Sequence variants of a 66-residue minibinder against an MPN domain-containing protein from Paenibacillus

The target was an MPN domain-containing protein from Paenibacillus, and the sequence used may be one domain of it. The starting design was a three-helix minibinder of 66 residues.

Target sequence: MQLLFFRISTVQELLELTQEEIIECDIRPAKAKQIMSVLRLGKYLATPPASTRIIIKNPDDAYEVLKPHLLYRPNEKMVLIGLGTKNNVVFTEVISSGTLNSCLLTPLLVLRPLIKRNCTGGILGHVHPSGDCTPSPEDVLVTKTIMDAASACSLEITDHLILGDNCYVSLRQKGLI
Starting design: PSREERDRLIRAVIDSFPDPDEEYRRELMEAMRRYADAVAEGASDAVVIRRLMEVVRVILDNAANN

Folding the sequences together gives this model.
Amino acid sequence: MQLLFFRISTVQELLELTQEEIIECDIRPAKAKQIMSVLRLGKYLATPPASTRIIIKNPDDAYEVLKPHLLYRPNEKMVLIGLGTKNNVVFTEVISSGTLNSCLLTPLLVLRPLIKRNCTGGILGHVHPSGDCTPSPEDVLVTKTIMDAASACSLEITDHLILGDNCYVSLRQKGLI
Amino acid sequence: PSREERDRLIRAVIDSFPDPDEEYRRELMEAMRRYADAVAEGASDAVVIRRLMEVVRVILDNAANN
């Protein structure tokens, strides 16, 4: 019991457990099978119909998804939008808080949640507390580093949005990536 | 899906289990219903995780198939 839940911090992590992982926690196969049946139904019930999913078609769509996570906390945060095969939003998660720099934001912080949730790609977003959405050279460099690492794992980081006071800049739209 | 459809799906899964006793079946049905309701109502992740962990706990605490 306690070992099964020790590493799990999200609904998605619990719903994505495999039978092998459950059996590794000294759970008998008959119980593991029942748990798998319940989790499979739980996943279906938690998955919105395709017609109600948020689809990212352009940077404006990504901006609307990012705003609630970034604009009422003035601390600098990095948010990741995880995307599925149809550019549908699978999850949105804060992956870094505080001062953003290359030492604190690593490809692992981006790739792990994407892989865990079987995403095919993602979009990054963060806020400049100054309200100025002009990208810094560090913003561009960090994004390219993460894009390269993701590509090596067959994942696509397609954009990074810089949010400010009622504005955003898409690095891809500006040709910076 | 509607609450009626969610209840039907939950019952179908539970009925597929080999010979669970009536009390176990009732407890599992109620735990799954609480999870499904929390998801449908847009409850916080903390509530949803707790409800789902309660479902798994009911299965683990059942003496059958030990």

The starting design was modelled against a largely greasy surface, formed mainly by target helix residues from L4 to L15 and from A30 to A46, with nearby loops contributing S9, T10, R28 and T47. Helix 3 of the binder supplied much of the contact. Its V48 and I49 met target V11, L52 sat against L14, L15 and L39, and V56 and I59 shared I35. From helix 1, L9, I10 and V13 covered L41 and its neighbors. Helix 2 added M32, against V38 and L41, and two polar contacts: Y24 hydrogen-bonded to Q34, and the Y35 side chain hydrogen-bonded to the backbone of G42. At the C-terminal end, the backbones of L60 and N62 bonded to K31. All structures, and the direction of every change in binding, came from computation and were not tested by experiment. Each variant below was compared with the best design at that point, the incumbent.

The first variant carried Y35→W, A36→W and V48→L, and its predicted binding was weaker than that of the starting design, which remained the incumbent. W35 still lay against target G42 but no longer hydrogen-bonded to its backbone. W36 gained contact with L45, which A36 had scarcely reached, while L48 stayed on V11. Contacts from M32, V39 and L52 were thinned. The lost hydrogen bond may have contributed, but the three mutations were not separated.

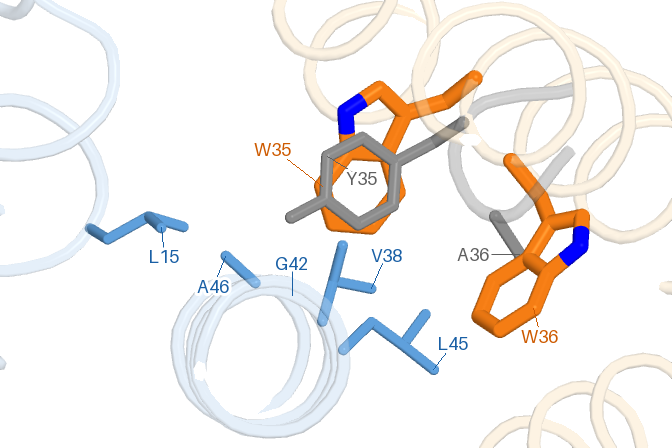
Y35→W and A36→W on the binder, with the old side chains in gray, the new ones in orange, and target residues L15, V38, G42, L45 and A46 in blue. These views use one predicted model apiece and draw its polar contacts as dashes; the text follows the consensus of the predictions, so the two can differ.

The next variant combined R6→N, Y24→R and M32→L; the calculation disfavored it, and the incumbent was kept. N6 made only marginal contact with target L45, where R6 had lain against it. R24 found no stable partner in place of the hydrogen bond from Y24 to Q34, and L32 kept V38 but lost L41. Three contacts shrank at once, so the decline could not be assigned to any one of them.

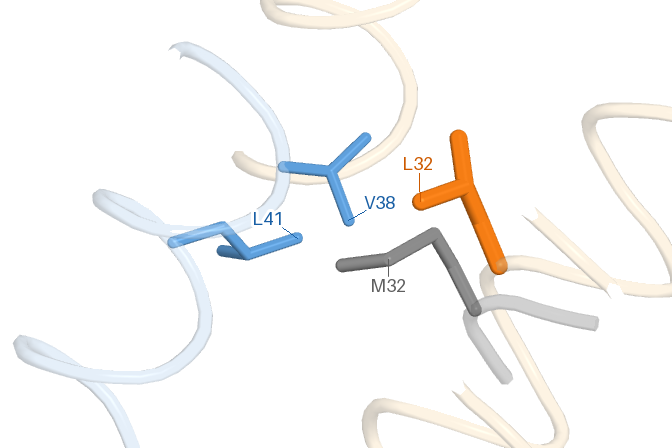
M32→L on the binder, near target residues V38 and L41.

P1→R was then tried alone, and computed binding was essentially unchanged, so the mutation was not carried forward. P1 had hardly met the target, at L45. R1 lay against Y44, and its side chain hydrogen-bonded to the Y44 backbone. Meanwhile L9 lost its contact with L41, which may have offset the gain.

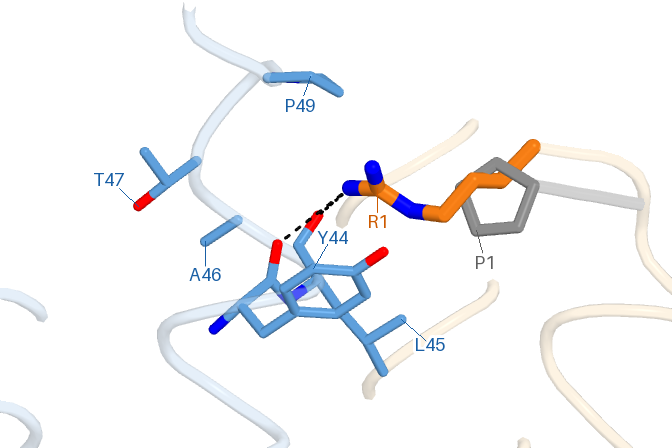
P1→R on the binder, near target residues L45, A46, Y44, T47 and P49.

With R6→Y, I49→V and N66→L together, the design ranked lower and was set aside. Y6 held the same contact with target L45 that R6 had made. V49 kept T10 and V11 but lost S9. L66 gave up both the backbone hydrogen bond to R28 and the side-chain bond to K31, leaving only faint contact with R28 and A30. Leucine's side chain cannot hydrogen-bond, which probably explains the lost K31 contact, though not necessarily the whole result.

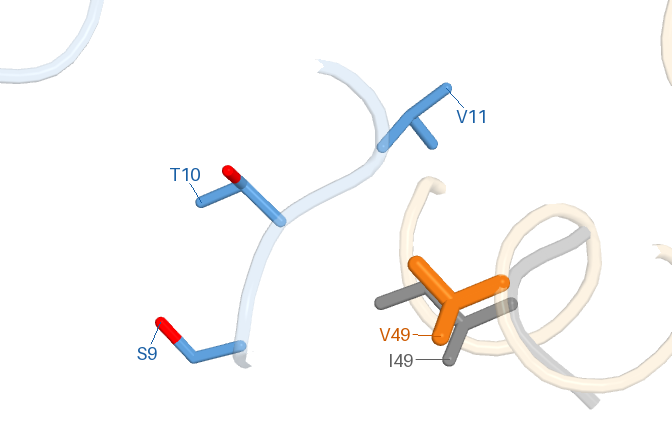
I49→V on the binder, near target residues S9, T10 and V11.

N65→V, made alone, left predicted binding about level with the incumbent, which stayed as it was. N65 had only grazed the target, whereas V65 settled against A30, K31 and Q34. Elsewhere, R57 lost M1 and N66 lost its hydrogen bond to K31. New nonpolar contact at one site was thus accompanied by losses at its neighbors, a plausible reason for the lack of change.

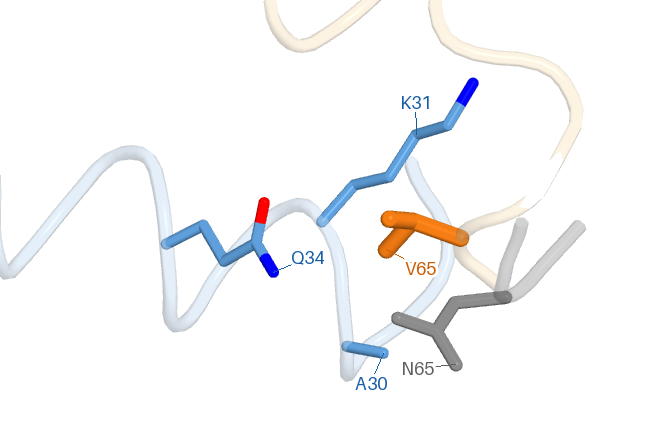
N65→V on the binder, near target residues A30, K31 and Q34.

P1→R, R57→Q and N65→V were next made together in the starting design. Predicted binding was stronger, and this variant became the incumbent. The R1 side chain now hydrogen-bonded to the backbones of both Y44 and T47 and lay against Y44 and P49. V65 again covered A30, K31 and Q34. Q57 gave up the contact R57 had made with M1 and only skimmed F5. P1→R and N65→V had each been neutral alone, while R57→Q was never tested by itself, so the gain belongs to the combination.

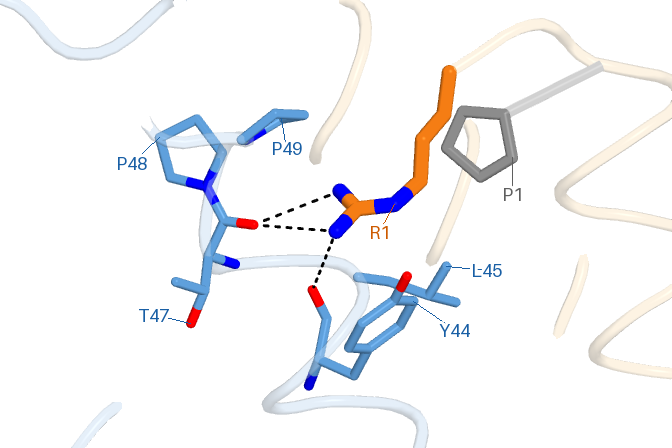
P1→R on the binder, near target residues Y44, L45, T47, P48 and P49.

On this new background, R1→H, M32→F and Y35→W were introduced together, and the modelled interface deteriorated sharply; the variant was dropped. H1 still touched target Y44 and picked up L45, but lost both backbone hydrogen bonds and P49. F32 retained V38 and L41. W35 again kept G42 without the hydrogen bond. Histidine is shorter than arginine, which may have cost it reach, but the large drop has three candidate causes.

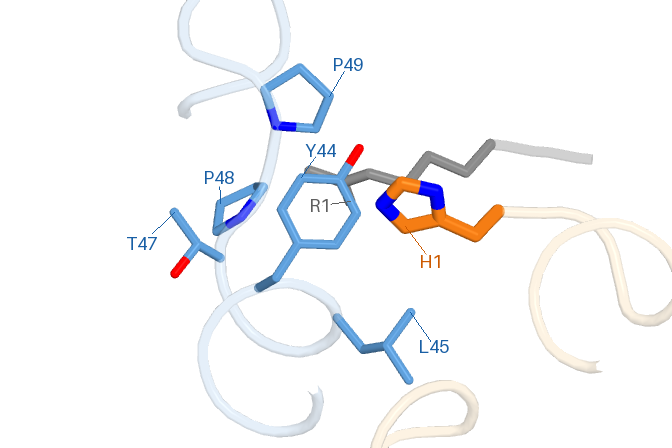
R1→H on the binder, near target residues Y44, L45, T47, P48 and P49.

A variant with R1→K, F17→M and D45→I ranked far lower than the incumbent and was rejected. K1 kept contact with target Y44 but made neither of arginine's backbone hydrogen bonds, even though the positive charge was conserved. M17 held Q34 and lost S37, while I45 moved onto P68. Charge alone therefore did not seem to reproduce the contacts of R1, although the effect of each mutation remained unresolved.

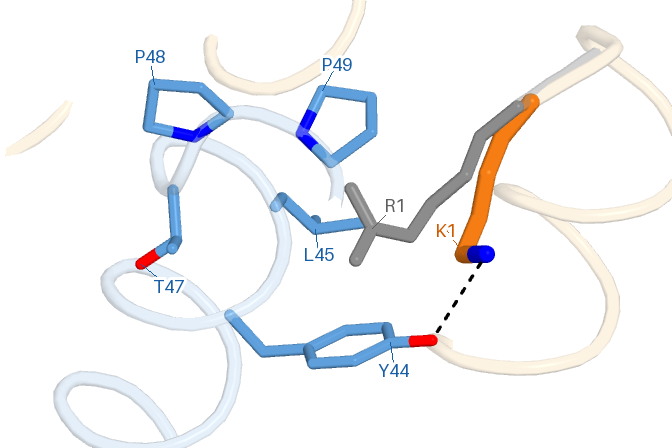
R1→K on the binder, near target residues Y44, L45, T47, P48 and P49.

R6→D, L52→G and Q57→N were combined next; the calculation strongly disfavored the result, and the incumbent stood. L52 had filled the space against target L14, L15 and L39, whereas G52 only brushed F5 and L39. D6 remained on L45, and N57 made slight contact with M1. The hydrogen bond from Y24 to Q34 also disappeared. Glycine has no side chain with which to cover a greasy patch, so its substitution was a likely contributor, though not an isolated one.

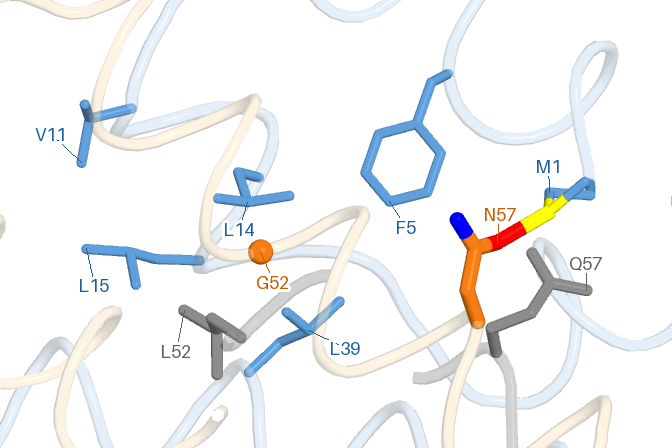
L52→G and Q57→N on the binder, near target residues M1, F5, V11, L14, L15 and L39.

I49→V, this time alone, made predicted binding weaker, and I49 was retained. V49 touched the same two target residues as I49, T10 and V11. Contacts from V13 to S37 and from L60 to Q2 were lost elsewhere. Valine is smaller than isoleucine, so it may simply have filled this site less well.

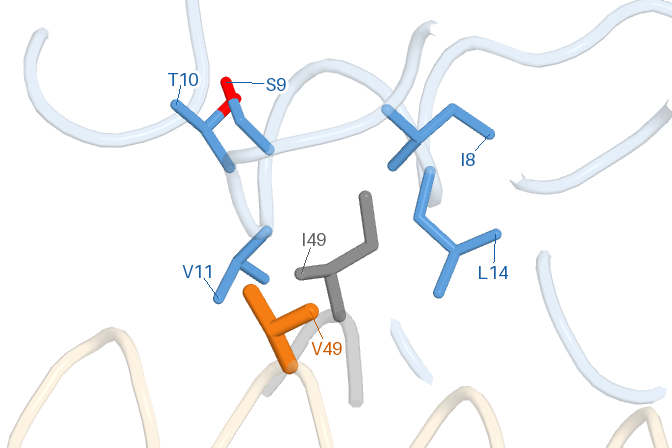
I49→V on the binder, near target residues I8, S9, T10, V11 and L14.

V65→M produced no meaningful change in the computed ranking, and the incumbent kept its valine. M65 remained against target A30, K31 and Q34, and its backbone gained a hydrogen bond to R28. The contacts do not show why that addition brought no benefit.

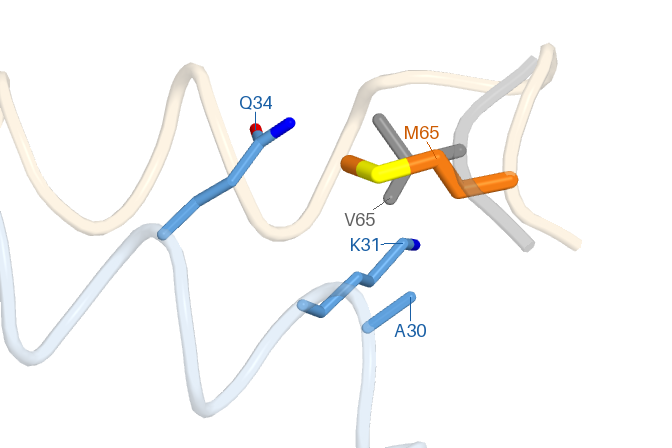
V65→M on the binder, near target residues A30, K31 and Q34.

The variant bearing R1→G, I59→L and V65→I had far weaker predicted binding and was not adopted. G1 lost every steady contact that R1 had made with the target. L59 kept I35 and V38 but gave up K31 and Q34, although its backbone formed a hydrogen bond to K31. I65 barely met R28 and left the A30, K31 and Q34 surface. Removing the arginine side chain necessarily removed its hydrogen bonds, but the other two mutations also cost contacts.

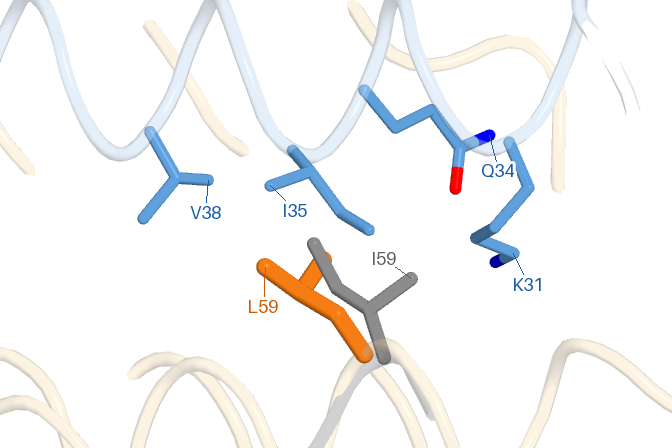
I59→L on the binder, near target residues K31, Q34, I35 and V38.

F17→L, tested singly, ranked about level with the incumbent and was not carried forward. L17 stayed on target Q34 but lost S37, and the contacts of I59 and V65 with K31 also went. The calculation evidently tolerated a smaller, non-aromatic side chain here; the contacts alone would have suggested a loss.

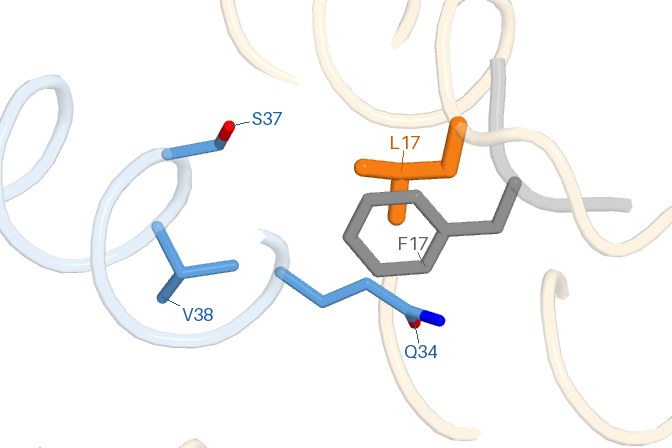
F17→L on the binder, near target residues Q34, S37 and V38.

V65→N restored the original asparagine in the improved background, and predicted binding held steady, so the incumbent was unchanged. N65 exchanged the nonpolar contacts of V65 for a hydrogen bond to target Q34. The polar and nonpolar options appeared roughly interchangeable at this position.

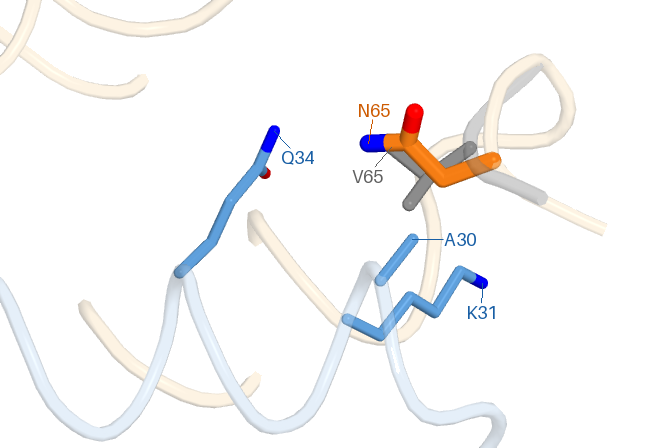
V65→N on the binder, near target residues A30, K31 and Q34.

I49→L alone was favored by the calculation, and the variant became the new incumbent. L49 kept target T10 and V11 and added S9 and L14. Leucine and isoleucine are equal in size but differ in branching, so the shape of the side chain, rather than added bulk, probably accounted for the wider contact.

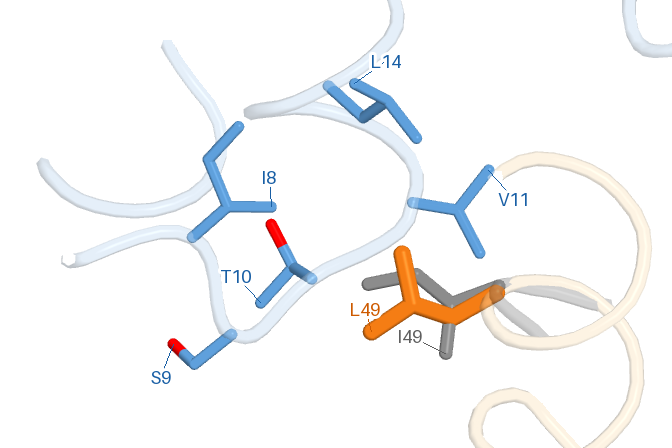
I49→L on the binder, near target residues I8, S9, T10, V11 and L14.

D19→S did not shift computed binding appreciably, and D19 was kept. The aspartate had only approached target Q34, and S19 made no steady contact at all. With so little interaction to lose, a flat result was unsurprising.

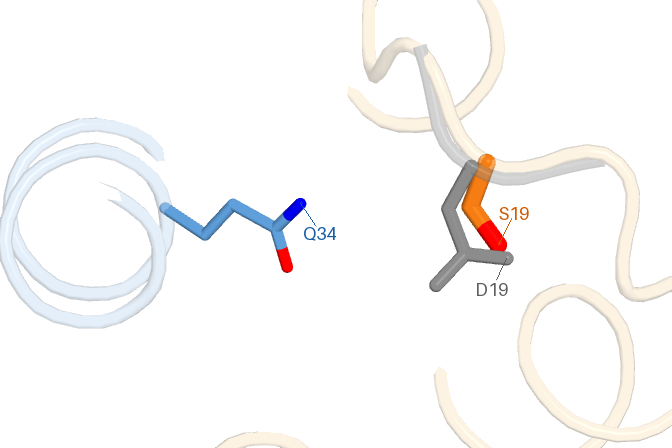
D19→S on the binder, near target residue Q34.

V55→L likewise ranked about the same as the incumbent, which kept V55. Both side chains lay against target V38, and the additional bulk of leucine brought no new contact.

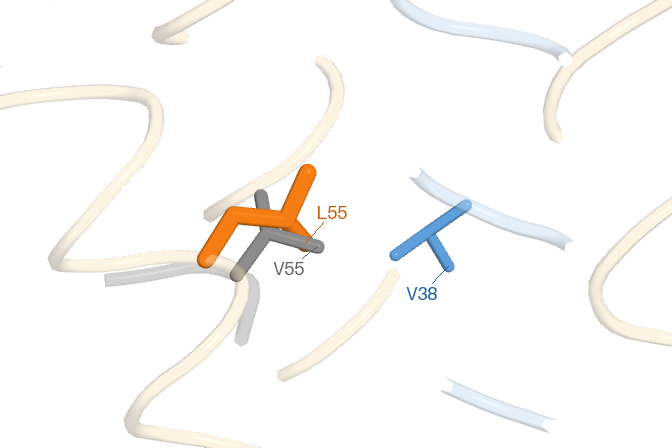
V55→L on the binder, near target residue V38.

The best design overall was therefore the incumbent carrying P1→R, I49→L, R57→Q and N65→V, which ranked far better than the starting design and had a confidently predicted interface.

Best design: RSREERDRLIRAVIDSFPDPDEEYRRELMEAMRRYADAVAEGASDAVVLRRLMEVVQVILDNAAVN

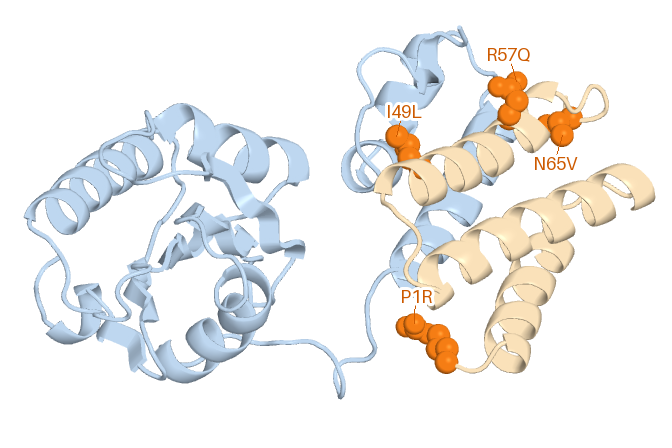
The whole complex, with the target in pale blue, the binder in pale orange, and the side chains that differ from the starting design shown as orange spheres.

Taken together, the predictions favor a binder that covers this target's greasy helical surface with well-fitted nonpolar side chains and adds a few polar contacts at its edges. Position 49 gave the clearest lesson: against T10 and V11, leucine was preferred to isoleucine, and isoleucine to valine. L52, facing L14, L15 and L39, should probably stay large and nonpolar, since the variant with glycine there fell sharply, albeit alongside other mutations. I10, V13, M32, V56 and I59 extend the same nonpolar cover. Position 1 appears to suit arginine, which reaches the Y44 and T47 backbones; it was neutral alone at first, and its histidine, lysine and glycine replacements were tested only in combinations. Y24 and Y35 are best kept for their hydrogen bonds to Q34 and the G42 backbone, since variants replacing them ranked lower, again never in isolation. Positions 17, 19, 55 and 65 tolerated the single changes tried. What the predictions advise against is trimming position 49, opening a gap at position 52, or giving up several edge hydrogen bonds at once.